Mutating a minibinder against an HPr family phosphocarrier protein

The starting design was a helical minibinder of 93 residues, modelled against an HPr family phosphocarrier protein from an uncultured Oscillibacter species.

Starting design: SNRRLELLRIIARIELGSARRFLRELERSSVDSGDIIRSVRRLIDELERVKRRLGRRESLTRREILRYARELDRIVIEIYDLKDEFEERARNS

Target sequence: MKTLQTRTVTVTIAEHQLNQIAALFIQKANSFKSQLTVSQGDNSVNAKSLLGFLSLEPPQGSQVTLTADGPDEEEALQALAGMLG

Backbone model:
Amino acid sequence: MKTLQTRTVTVTIAEHQLNQIAALFIQKANSFKSQLTVSQGDNSVNAKSLLGFLSLEPPQGSQVTLTADGPDEEEALQALAGMLG
Amino acid sequence: SNRRLELLRIIARIELGSARRFLRELERSSVDSGDIIRSVRRLIDELERVKRRLGRRESLTRREILRYARELDRIVIEIYDLKDEFEERARNS
């Protein structure tokens, strides 16, 4: 049985850095082979997709959950979580 | 909104830089990559056009933002598929 790897992160990015970090996050997510999801509440979006991110606008100080499934899942979660908080 | 337009501009700029670096890597490589090089050059041309269009706008409608987001997503996915293909060829050469 395979357990999906997840990481919950409190978003602590300064407002003036939000767009730059989001762009770099998406680019970094695309460098991994794993399936990658960002979730907030009932909303889940593909971490590799700009279109998904435009529908998900987490407020400063809120929590998001990163989920990874694939050969580089642990490396992906470590890298991506570090970018958010 | 202006925030979403700025995000699109940043992504176009970052991905264009990344694509140009990948092209230089391809051109220096001994791996047989002529078809990949042609595809990356086409995608760079597409990214340059998107970047110019976004740079000329002061605002976008929601429909326009979503249209550019879909276009950028397609281009980025194609580039990463080509990077994966190149890496596979490099392992087998």

All structures and outcomes were computed rather than measured, with the effect of each mutation inferred from the predicted interface.

The binder met the target with helices 1 and 3. On helix 1, Leu7, Leu8, Ile10, Ile11 and Ile14 covered a patch around target Ala23 and Leu50, while Arg3 and Arg4 formed salt bridges with target Glu15 and Glu57. On helix 3, Ala69, Arg70, Leu72 and Asp73 gathered around target Ser49, Leu50 and Leu51. Further along, Tyr80 rested on target Asn30 and Ser31, and binder Asp84 and Glu87 paired with target Lys33.

1. R4K+L7I was predicted to impair binding severely relative to the starting design. Binder Arg4 had lain against target Leu54, hydrogen-bonded to its backbone and paired with Glu57, while binder Leu7 had covered target Asn19, Ala23 and Leu50. The variant could not be placed reliably. Isoleucine, which branches near the backbone, may have fitted poorly, but neither mutation was tested alone.

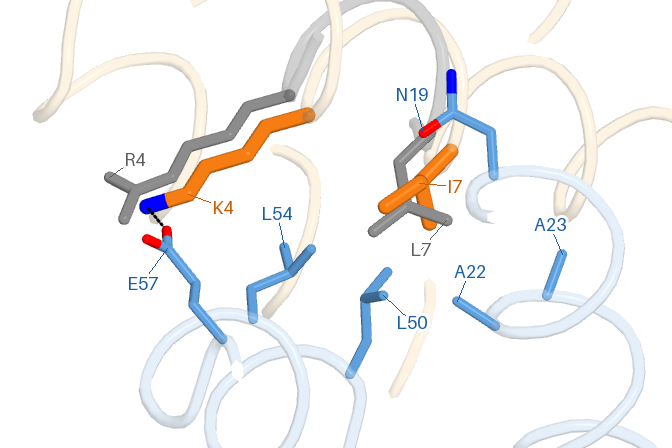
R4K+L7I near target Asn19, Ala23, Leu50, Leu54 and Glu57, with old side chains gray, new ones orange and target residues blue. Only one of the repeated predictions is pictured each time, with dashes for its possible hydrogen bonds; the description keeps to bonds found in a majority of the models.

2. For R70Y+D73F, the computed consequence was much worse binding, with no dependable pose. Binder Arg70 had leaned on target Leu51. Binder Asp73 had hydrogen-bonded to target Ser49 and the backbone of Leu50 and Leu51, at the start of a helix, where exposed amide groups suit a carboxylate. Phenylalanine cannot cap a helix this way, which plausibly contributed.

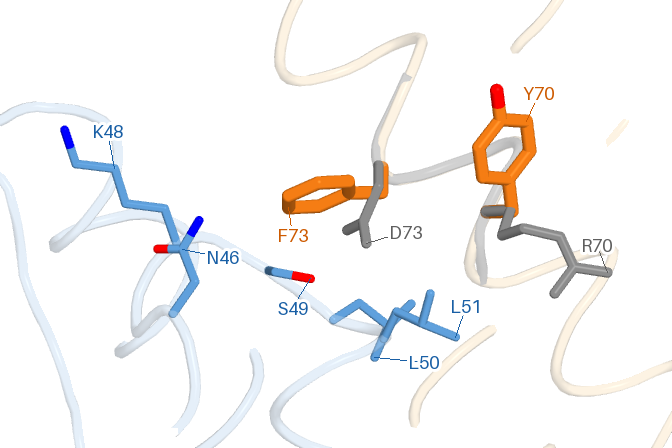
R70Y+D73F laid onto the earlier design's pose, beside target Ser49, Leu50 and Leu51.

3. Carrying I10R+D73N, the binder was expected to bind far worse than the starting design, and its placement was uncertain. Arginine put a charge where binder Ile10 had contacted target Asn19, Gln20 and Ala23. Asparagine kept the shape of binder Asp73 but removed its charge. Either change could have been responsible.

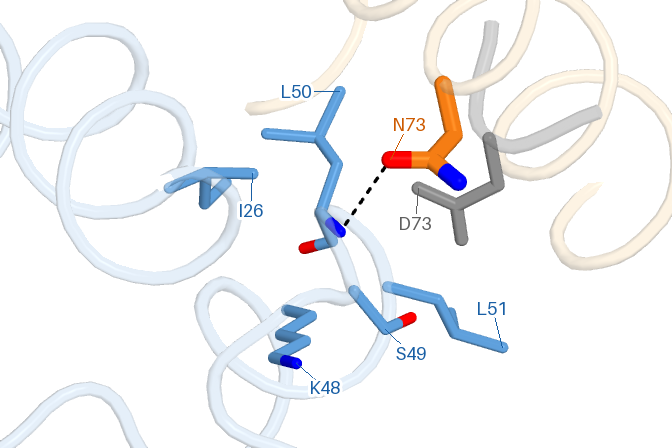
D73N beside target Ser49, Leu50 and Leu51.

4. For the E6D+D73Y variant, predicted binding strength shrank sharply, and no reliable complex emerged. Binder Glu6 had only grazed target Asn19, so the likelier cause was a bulky ring replacing the carboxylate that held target Ser49 and the adjoining backbone.

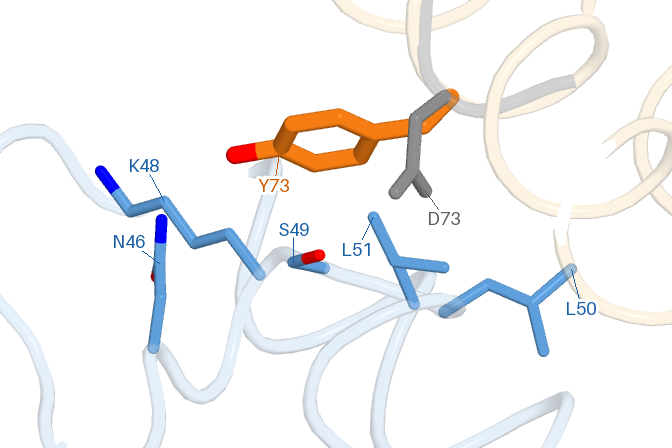
D73Y superimposed on the earlier design's pose, near target Ser49, Leu50 and Leu51.

5. When D73W+Y80H was introduced, the computed verdict was severe impairment, again without a trustworthy pose. Tryptophan could not supply the capping bonds of binder Asp73, and histidine offered target Asn30 and Ser31 a smaller ring. The recurring loss of Asp73 suggested that it was an anchor, although it had always changed with a partner.

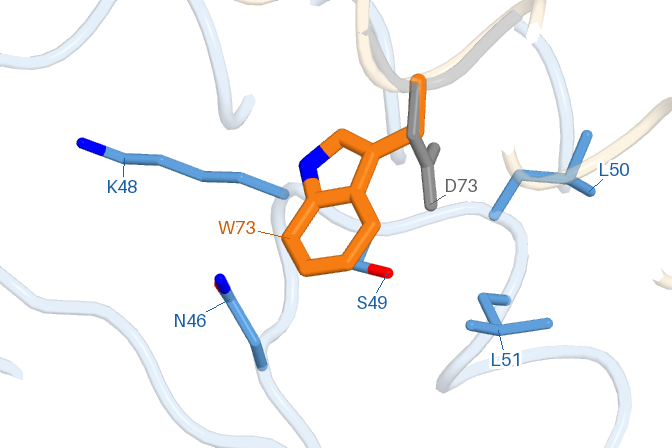
D73W laid onto the earlier design's pose, with target Ser49, Leu50 and Leu51.

6. In the R3M+I14V variant, the modelled interaction was weakened. Binder Met3 kept the backbone hydrogen bond to target Asn19 but lost the salt bridge with target Glu15. Binder Ile14 had spanned target Ala23, Leu24 and Gln27, whereas the shorter valine reached only Gln27. Both losses may have mattered.

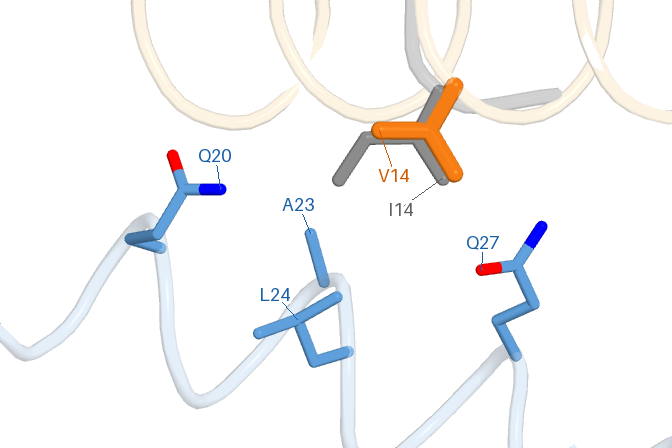
I14V facing target Ala23, Leu24 and Gln27.

7. R3N+I10M was predicted to impair binding greatly. Binder Asn3 likewise retained the backbone bond to target Asn19 and gave up the pairing with target Glu15. Binder Met10 still touched target Asn19 and Gln20 but no longer Ala23. Far from both mutations, binder Glu87 lost its salt bridge to target Lys33, perhaps through a shift in seating.

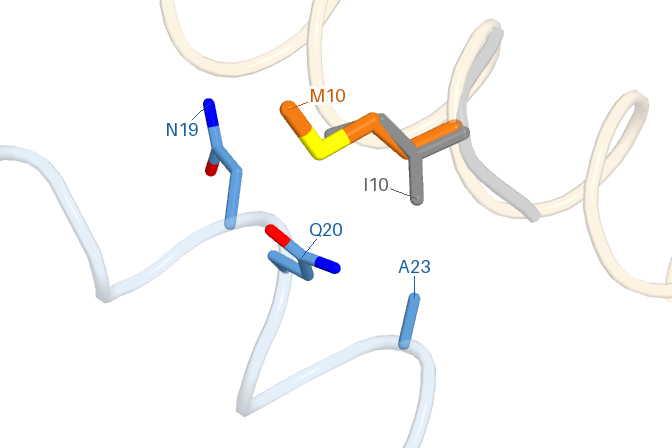
I10M beside target Asn19, Gln20 and Ala23.

8. With R13H+Y80A, the expected result was worse binding. Binder Arg13 had merely brushed target Gln20, and histidine made no lasting contact. Removing the ring of binder Tyr80 probably cost more, since it had covered target Asn30 and Ser31 and alanine scarcely reached Asn30. New packing between binder Arg3 and target Glu15 did not compensate.

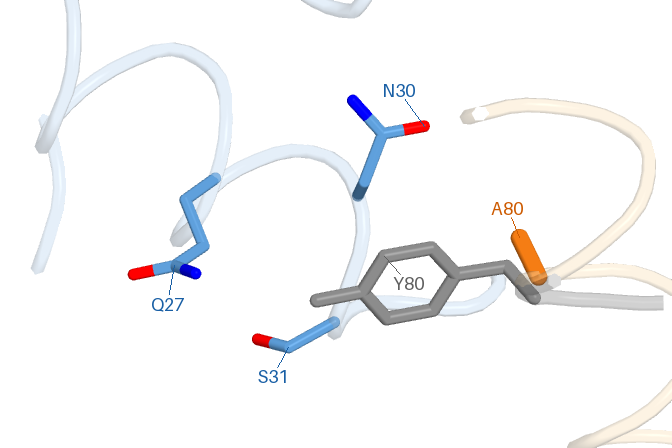
Y80A near target Gln27, Asn30 and Ser31.

9. Carrying I11L+V40A, the binder was predicted to bind better than the starting design. Binder Leu11 kept the contacts with target Ala23 and Leu50 and added Ile26. Binder Leu7 also gained target Ala22, and binder Glu15 settled against target Gln27. Position 40, on binder helix 2, made no steady target contact before or after, so fuller hydrophobic packing by leucine seemed the likelier cause. Both mutations were carried forward.

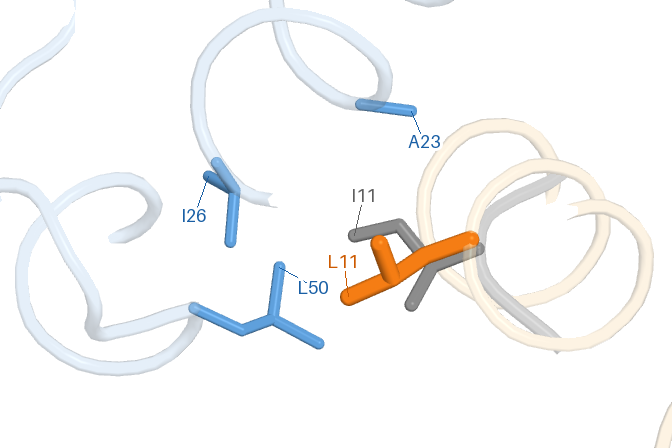
I11L among target Ala23, Ile26 and Leu50.

10. For the E15Y+A69G variant, computed binding strength fell far below that of the best design so far. Binder Tyr15 traded glutamate's packing against target Gln27 for glancing contacts with Ile26 and Asn30. Without alanine's methyl group, binder Gly69 hardly met target Leu50 and Leu51, and it may also have loosened helix 3.

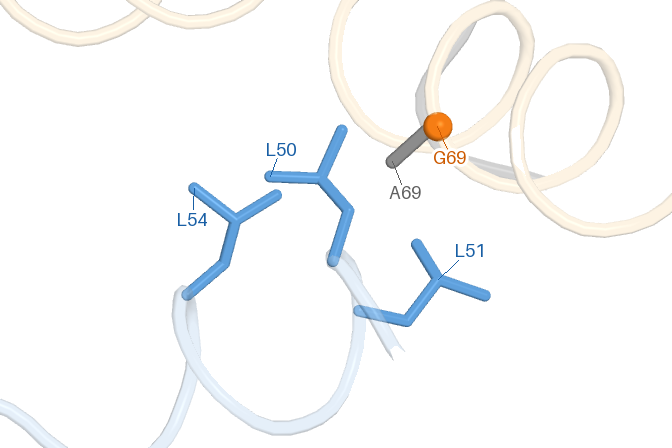
A69G beside target Leu50, Leu51 and Leu54.

11. When E15Y+D84E was introduced, the predicted verdict was a large impairment. This time binder Tyr15 stayed against target Gln27, and binder Glu84 preserved the salt bridge to target Lys33. Binder Leu72 lost its contact with target Leu50, but the contacts at the mutated positions did not explain the drop.

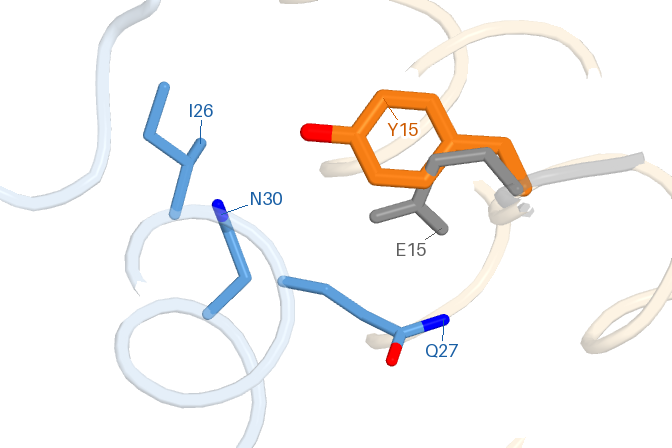
E15Y near target Ile26, Gln27 and Asn30.

12. In the I10M variant, the modelled interaction was weakened. Binder Met10 again kept target Asn19 and Gln20 and lost Ala23. With the mutation now isolated, the result suggested that branched isoleucine covered this small target residue better than a flexible, unbranched chain.

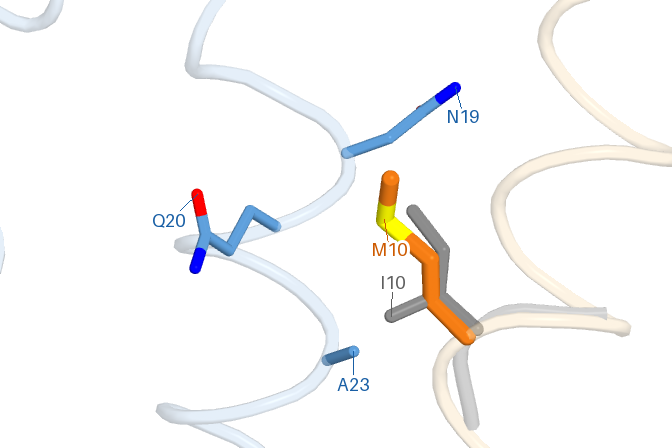
I10M with target Asn19, Gln20 and Ala23.

13. D73S+D84N was expected to impair binding heavily, and it left no credible pose. Serine was probably too short to reproduce the bonds from binder Asp73 to target Ser49, Leu50 and Leu51, while neutral Asn84 could not form a salt bridge with target Lys33. Their separate effects remained unknown.

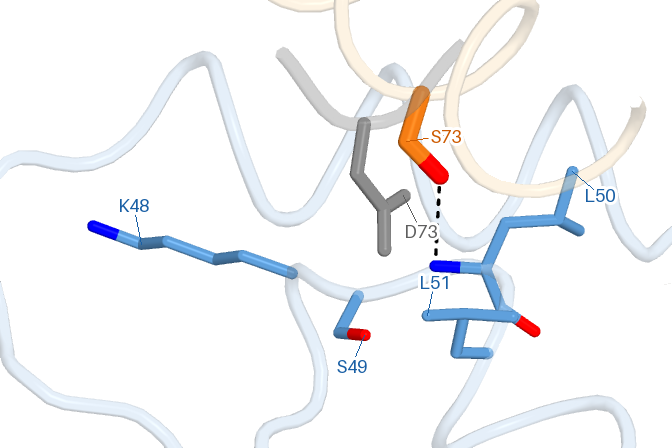
D73S beside target Ser49, Leu50 and Leu51.

14. For Y80F+E87L, the computed consequence was far worse binding. Binder Phe80 retained target Asn30 and Ser31 and added Phe32 and Lys33. Binder Glu87 by then only skimmed target Lys33, and leucine made no stable contact. The contacts gave no clear explanation, though losing the hydroxyl or a negative charge near that lysine might have mattered.

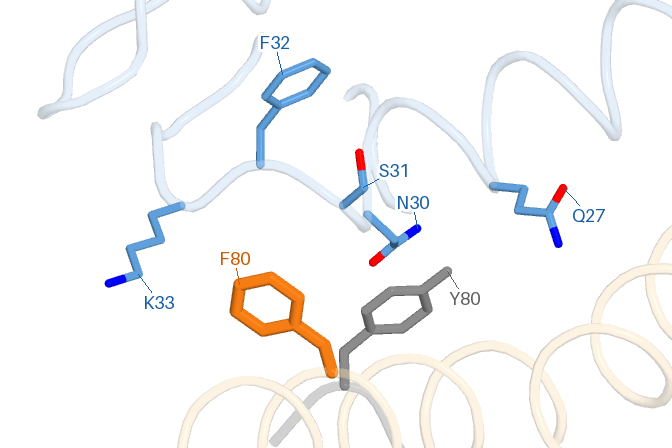
Y80F near target Asn30, Ser31, Phe32 and Lys33.

15. Carrying R4D, the binder was predicted to bind better than the best design so far. Binder Asp4 still lay against target Leu54, despite losing arginine's hydrogen bond to that residue's backbone and its salt bridge with target Glu57. Binder Ile65 now reached Leu54 too, so the shorter side chain may have let helix 3 settle closer. The mutation was kept.

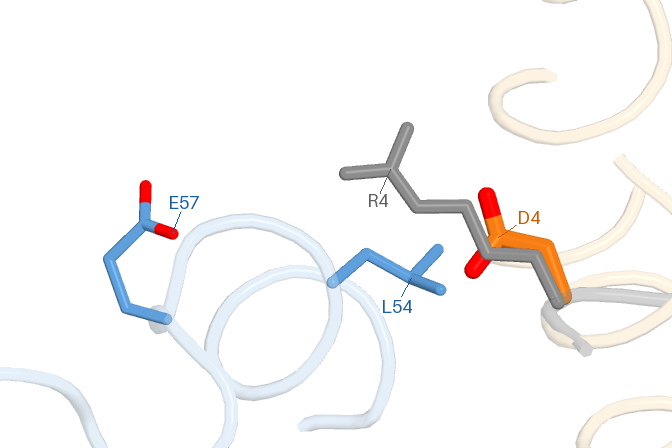
R4D beside target Leu54 and Glu57.

16. For the L8V+L11F variant, predicted binding strength grew. Binder Val8 added target Leu54 to its contact with Leu50, and binder Phe11 set a larger, aromatic surface against target Ala23, Ile26 and Leu50. Binder Glu6 gained a hydrogen bond to target Asn19, binder Leu66 replaced Ile65 against target Leu54, and binder Val76 left target Asn30. Shrinking one side chain may have made room for its enlarged neighbour. Both mutations were carried forward.

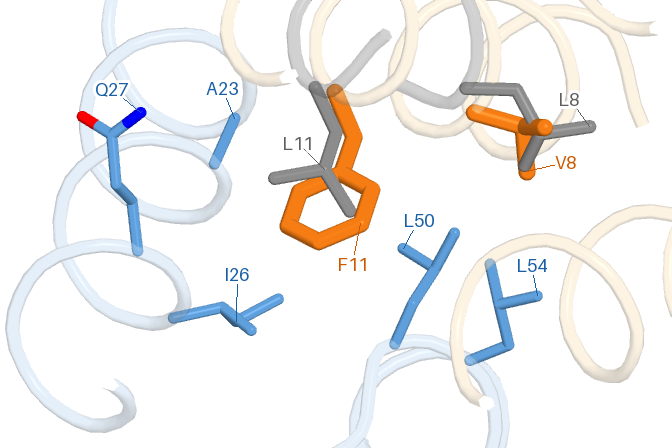
L8V+L11F against target Ala23, Ile26, Leu50 and Leu54.

17. When D4R+F11I was introduced, the computed verdict was severe impairment. Binder Arg4 stayed on target Leu54 and recovered the salt bridge with Glu57, while binder Ile11 touched the same target residues as phenylalanine had. Binder Arg62, however, lost its hydrogen bond to the backbone of target Leu54. Crowding by arginine or thinner packing by isoleucine could have been the cause.

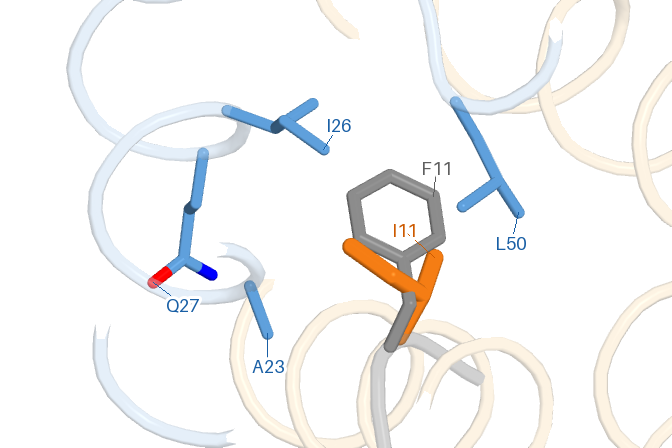
F11I among target Ala23, Ile26 and Leu50.

The best design overall was variant 16, carrying R4D+L8V+L11F+V40A. Its interface was modelled with confidence, and it was predicted to bind far better than the start.

Final design: SNRDLELVRIFARIELGSARRFLRELERSSVDSGDIIRSARRLIDELERVKRRLGRRESLTRREILRYARELDRIVIEIYDLKDEFEERARNS

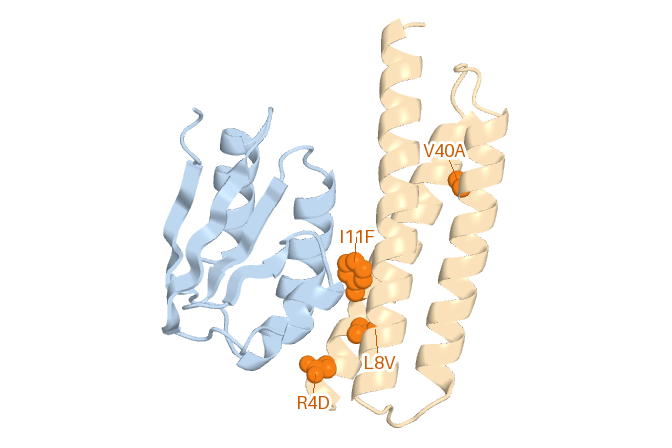
The whole final complex, with the target pale blue, the binder pale orange and side chains that differ from the start as orange spheres.

The predictions favored a hydrophobic face on binder helix 1 over target Ala23, Ile26 and Leu50. It comprised Leu7, isoleucines at 10 and 14, and leucine at 11 or, better, Phe11 together with Val8. At binder position 4, beside target Leu54, a short aspartate was preferred to arginine despite the forfeited salt bridge.

On binder helix 3, they favored keeping the Asp73 carboxylate at target Ser49 and the Leu50 and Leu51 backbone, Ala69 against those leucines, Tyr80 over target Asn30 and Ser31, and acidic side chains near target Lys33. They disfavored methionine at binder position 10. On the evidence of paired mutations only, they also argued against tyrosine at 15, glycine at 69, and replacing Arg3, Tyr80 or, most consistently, Asp73.